# Minibinder mutations against a Mesorhizobium SRPBCC domain-containing protein

The target is an SRPBCC domain-containing protein from Mesorhizobium.

Target sequence: MDRKLVEPDVSDRPHDTRVERVMSASCQAIYRSFTTDWEGWFALEGALIADPVLNGQLFFVVEHEGKRHPHYGRFLTLEPDRKVELTWLTGTDGTQGAETVLSVDLEPRAGGCTLTLIHRGFYDQEHADHHGKSWEQILAGLDKRLTN

Starting minibinder: MTLEEKFREFINLLKRDAKEKIAKEVGDFVEERLPKIVASGKLDYYENMIVLLEKQLEHAKEKGSVSEENYELLKKSLEELKEAYERLKREAEQ

Modelled complex:
């Protein structure tokens, strides 16, 4: 099957959120976490399909309060240790079935890595802001996991 | 058989014959998304779901979660699905 890289059109969903965090973890460790190593910090163990190549598939499940929340994406940009961009599609409590775009930029720093996350393509700012707040907590947890 | 019916046929076999929970989760996800894909008419949406289903079948094979006999039946159903998609793609490009 011949696949073309198709960038998502988010022009009718212009809401976004931006999170910046100075991480104690290395850019390499964070890059791996957003490409191959989703299990343990975001994805349930054994509930991951990840093919980190251009237009490759990402699928995983998060379990919360007895409910399973599938997450689907395609990798759009892969710059080792510097940038991961992927689509991010979840259900009603997340992206409402919309194909959003998650961009993670990594800048090396002495003793760590500056991470800038932009999540765009939301139908409304409330959902974008909610995701931003969630990402802040998720990234803090990731940093703790990667440095402990 | 329509492309949508071919999707459902493969998904039903996958959920029945691959003995791991992620196969059910992937199958349910694609099935739930089919009406939106059909309404969109976007070929890449169809293709992306076929690729996801194929990756799941290969994942189940690698984990030993599907019998050799059932894997071959699933591969045949998947090839029919791909053929149905390729026909739709050719017609859309004329």
């Amino acid at each position: 099957m011949d696949r073309k890289l198709v960038e998502p059109d988010v022009s009718d969903r212009p809401h976004d959120t931006r999170v910046e965090r100075v991480m104690s973890a290395s850019c390499q460790a964070i890059y791996r976490s957003f490409t191959t190593d989703w299990e343990g910090w975001f994805a349930l163990e054994g509930a991951l399909i990840a093919d980190p190549v251009l237009n490759g598939q990402l699928f995983f499940v998060v379990e919360h309060e007895g409910k399973r929340h599938p997450h689907y994406g395609r990798f759009l940009t892969l710059e080792p240790d510097r940038k991961v961009e992927l689509t991010w599609l979840t259900g009603t409590d997340g992206t409402q079935g919309a194909e959003t775009v998650l961009s993670v930029d990594l800048e090396p720093r002495a003793g760590g890595c500056t991470l800038t996350l932009i999540h765009r393509g939301f139908y409304d700012q409330e959902h974008a802001d909610h995701h931003g707040k969630s990402w802040e907590q998720i990234l803090a947890g990731l940093d703790k996991r990667l440095t402990n | 058989m329509t492309l949508e019916e071919k999707f459902r046929e493969f998904i039903n076999l996958l959920k029945r014959d691959a003995k791991e929970k992620i196969a059910k989760e992937v199958g349910d996800f694609v099935e739930e998304r089919l009406p939106k894909i059909v309404a969109s008419g976007k070929l890449d949406y169809y293709e992306n779901m076929i690729v996801l289903l194929e990756k799941q079948l290969e994942h189940a094979k690698e984990k030993g979660s599907v019998s050799e006999e059932n894997y071959e039946l699933l591969k045949k159903s998947l090839e029919e699905l791909k053929e149905a998609y390729e026909r739709l793609k050719r017609e859309a490009e004329q």

All structures and binding effects described here are computed, not measured.

## Step 1: K55P

In the starting design, which is the current lead, K55 of binder helix 3 lies against target D51 and forms a salt bridge with it. K55P is predicted to impair binding severely, and the variant cannot be placed reliably on the target. Proline lacks a backbone NH and may distort this helix, which carries much of the interface.

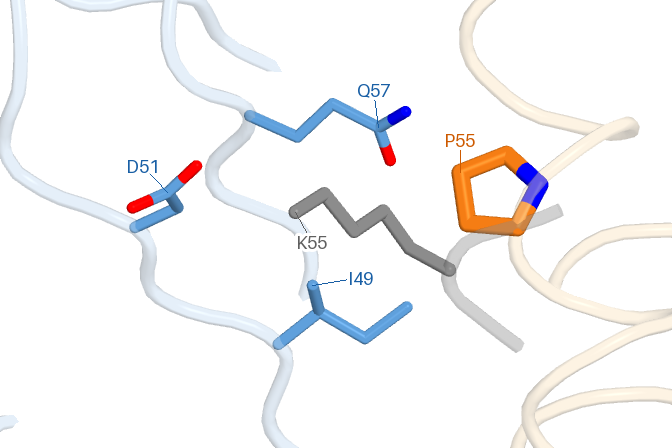
K55P near target I49, D51 and Q57, with the old side chain gray, the new one orange and target residues blue. Throughout, dashed lines are the polar contacts of just the one model drawn; the text follows the consensus of the predictions, so the two can differ.

## Step 2: V26N

Binder V26, in helix 2, rests on the strand residue F59 of the target. It seems from the prediction that the V26N variant binds far less strongly than the current lead. No dependable binding mode emerges, plausibly because a polar amide gives up water against an aromatic ring without gaining a good hydrogen-bond partner.

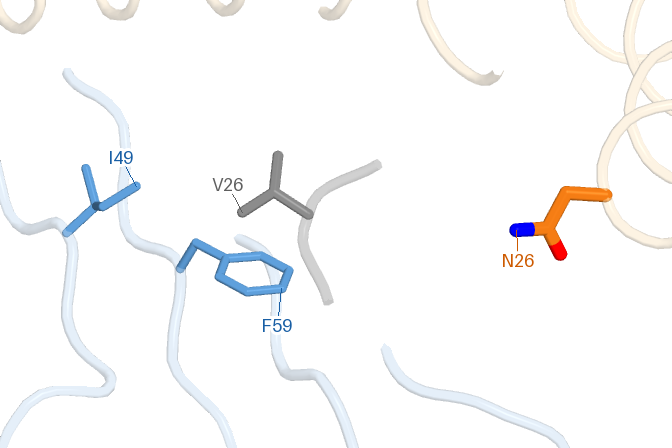
V26N with target I49 and F59.

## Step 3: L52Q

Binder L52, in helix 3, contacts the rings of target F59 and Y72. Compared with the current lead, L52Q is predicted to bind much worse, and its placement is uncertain. Glutamine is similar in size to leucine, so its polarity is the likely problem in this hydrophobic patch.

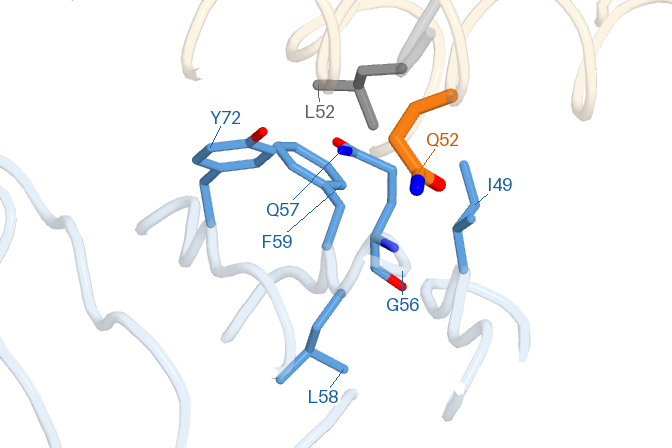
L52Q with target I49, Q57, F59 and Y72.

## Step 4: L52A

This mutation trims the binder leucine on target F59 and Y72 to a methyl group. L52A is expected to weaken binding greatly, leaving no well-defined complex. Alanine is nonpolar and suits a helix, which suggests that the site also needs enough bulk to reach the rings.

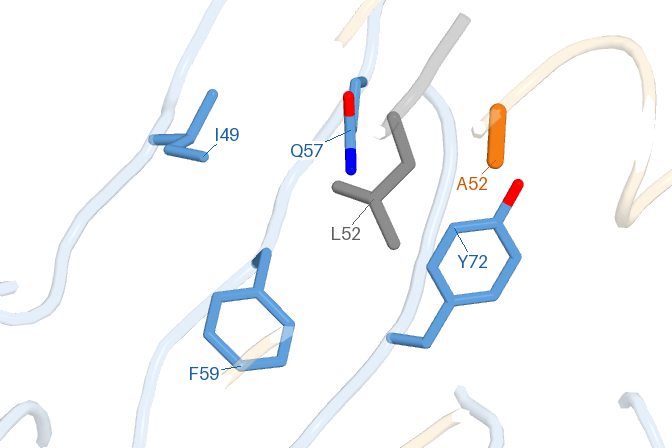
L52A with target I49, Q57, F59 and Y72.

## Step 5: E86D

Binder E86, in helix 4, only grazes target M1. The E86D variant is expected to bind much less strongly than the current lead, and its orientation on the target is unresolved. The charge is unchanged, and so marginal a contact does not explain the loss.

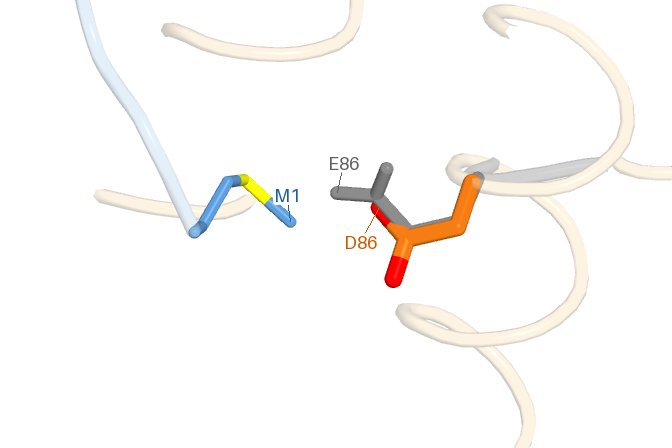
E86D beside target M1.

## Step 6: I22E

Binder I22, in helix 2, nestles against target A47, L48, I49 and F59. The predicted binding of I22E is judged far worse than that of the current lead. E22 finds no lasting contact and the binder shifts. Binder N48 loses its hydrogen bond to target R3, and binder Q56 leaves target I49. A carboxylate is presumably too costly to bury on this nonpolar surface.

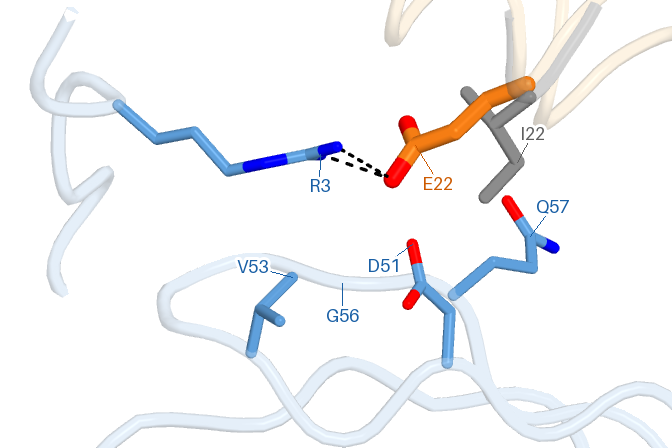
I22E near target R3, D51, V53 and Q57, with the earlier binder overlaid on the variant's pose.

## Step 7: L52S

Here a small hydroxyl-bearing residue replaces the binder leucine that contacts target F59 and Y72. L52S is computed to impair binding sharply and yields no trustworthy arrangement of the two chains. Together with the glutamine and alanine variants, this suggests that the position needs both size and hydrophobicity.

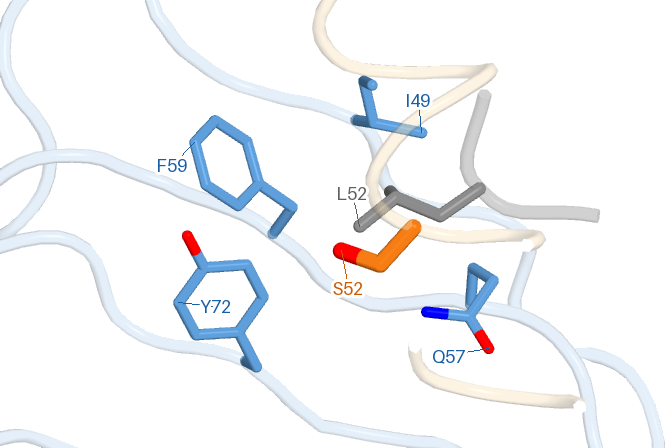
L52S with target I49, Q57, F59 and Y72.

## Step 8: H59R

Binder H59, in helix 3, makes only glancing contact with target L48. As modelled, the H59R variant seems to bind far more strongly than the current lead. R59 hydrogen-bonds to the backbone of target G46 and L48, while binder E25 loses contact with target F59. Arginine's length and multiple donors probably let it reach backbone carbonyls that histidine cannot. H59R is carried forward into the new lead.

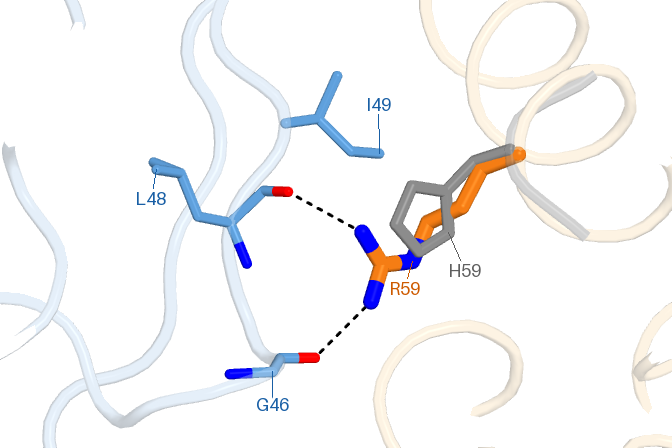
H59R with target G46, L48 and I49.

## Step 9: D44H

Binder D44, in helix 3, sits against V6 in the target's N-terminal loop. Against the current lead, the predicted binding of D44H is judged much worse, with no reliable docking position. The larger ring or the lost charge could be responsible, but the contact with V6 does not settle the cause.

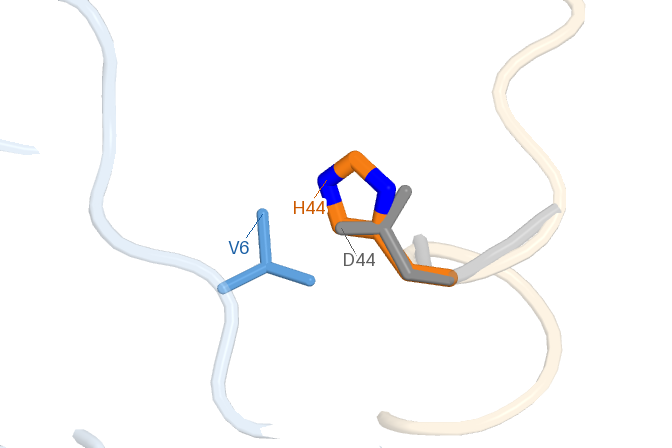
D44H beside target V6.

## Step 10: N48F

Binder N48, in helix 3, hydrogen-bonds to target R3 and lies against target R74. N48F is predicted to reduce binding substantially. F48 settles on target Y72 and the binder moves, separating binder F29 from target P70 and binder E47 from target M1 and R3. The new aromatic contact apparently cannot compensate for losing a compact polar group beside the arginines.

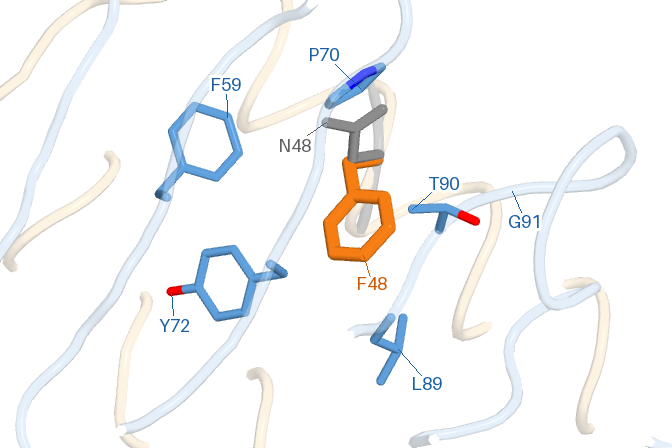
N48F near target F59, P70, Y72 and L89, with the earlier binder overlaid on the variant's pose.

## Step 11: E25D

In the current lead, E25 of binder helix 2 touches target V61 and forms a salt bridge with target R68. The prediction suggests that the E25D variant binds more strongly than this lead. D25 keeps the salt bridge and fits against target F59, V61 and R68. The shorter side chain may allow snugger packing while keeping the charges paired. E25D joins H59R in the current lead.

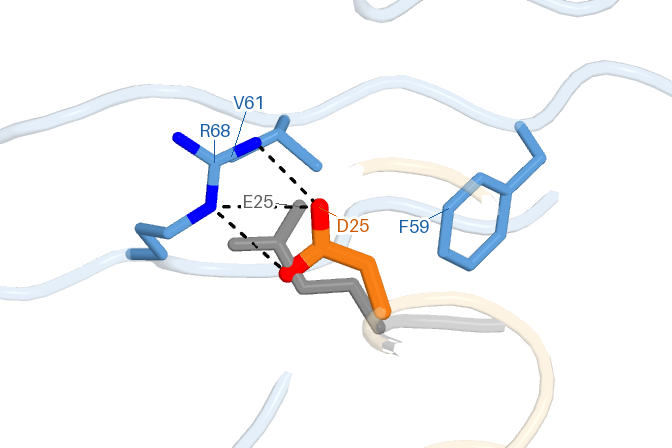
E25D with target F59, V61 and R68.

## Step 12: I22L

Leucine replaces its isomer at binder position 22, which contacts target A47, L48, I49 and F59. The computed binding of I22L is judged about equivalent to that of the current lead. L22 loses target L48 but keeps the others. Given the glutamate result, hydrophobic bulk appears to matter more here than exact branching. The lead retains I22.

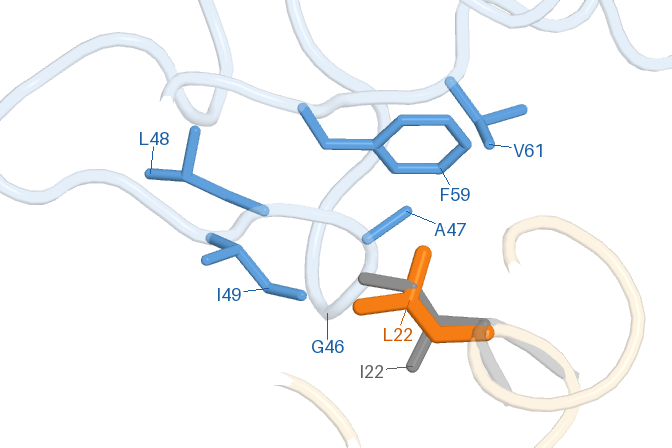
I22L with target A47, L48, I49 and F59.

## Step 13: K55R

Binder K55 still forms its salt bridge with target D51 in the current lead. K55R is expected to make little difference to binding. R55 only brushes target I49, A50 and D51, while binder N48 and L52 gain backbone-mediated hydrogen bonds with target Q57. These may offset the lost bridge, or the bridge may contribute little. The mutation is not adopted.

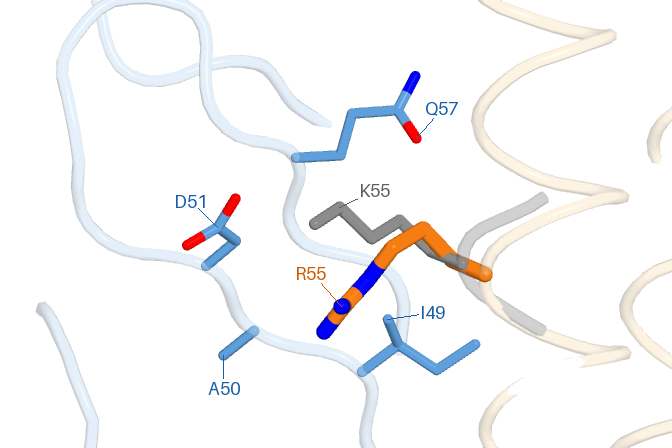
K55R with target I49, A50, D51 and Q57.

## Step 14: F29A

Binder F29, in helix 2, spans target F59, P70, Y72 and L89. It seems that the modelled F29A variant binds less strongly than the current lead. A29 still touches the first three and gains a backbone-mediated hydrogen bond with Y72, but it does not reach L89. Binder N48 also loses target R74. A methyl group probably covers too little of this broad patch, and the lead keeps F29.

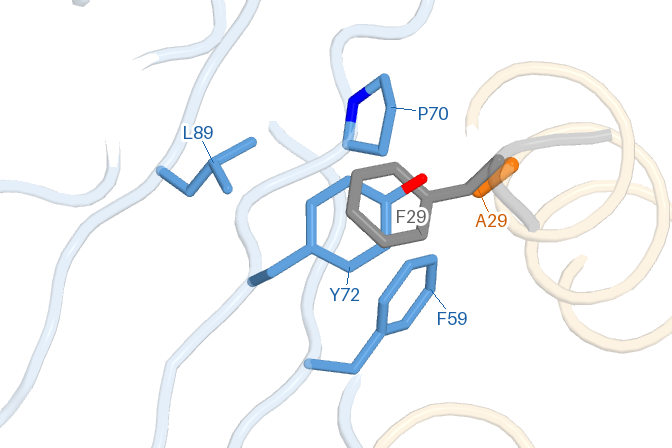
F29A with target F59, P70, Y72 and L89.

## Step 15: K55S

This mutation removes the binder's positive charge opposite target D51. Relative to the current lead, K55S is predicted to bind about equally well. S55 makes only a faint contact with target I49. The salt bridge thus appears dispensable, and the earlier proline result more likely reflects a disturbed backbone. The lead retains K55.

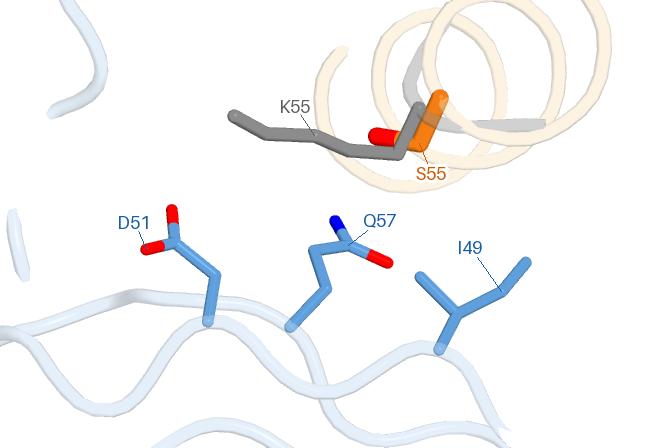
K55S with target I49, D51 and Q57.

## Final design and target preferences

The best design overall is E25D/H59R. It has a confidently modelled interface and is predicted to bind far better than the starting minibinder.

Final sequence: MTLEEKFREFINLLKRDAKEKIAKDVGDFVEERLPKIVASGKLDYYENMIVLLEKQLERAKEKGSVSEENYELLKKSLEELKEAYERLKREAEQ

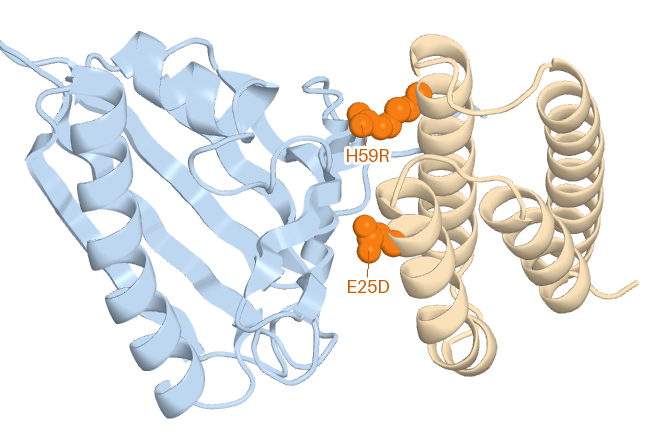
The final complex, with the target pale blue, the binder pale orange and the E25D/H59R side chains as orange spheres.

The predictions favor hydrophobic coverage of the target's strand surface around I49, F59, P70, Y72 and L89. This calls for isoleucine or leucine at binder position 22, a nonpolar residue such as valine at 26, a large ring at 29 and a bulky aliphatic residue such as leucine at 52.

Around that patch, they favor specific polar partners. Arginine at binder position 59 engages the backbone of target G46 and L48 and gives the largest predicted gain. Aspartate at 25 pairs with target R68, and asparagine at 48 suits target R3 and R74. Position 55 accepts lysine, arginine or serine. Binder R33 and K36 hydrogen-bond to the backbone of target G97, and binder E47, I50, K82 and Y85 surround target M1, but none of these binder residues is varied here.

The predictions disfavor polar or charged replacements at binder positions 22, 26 and 52, truncation at 29 or 52, phenylalanine at 48 and proline at 55. They also favor keeping binder D44 and E86 over the replacements tried, although the contacts do not show why.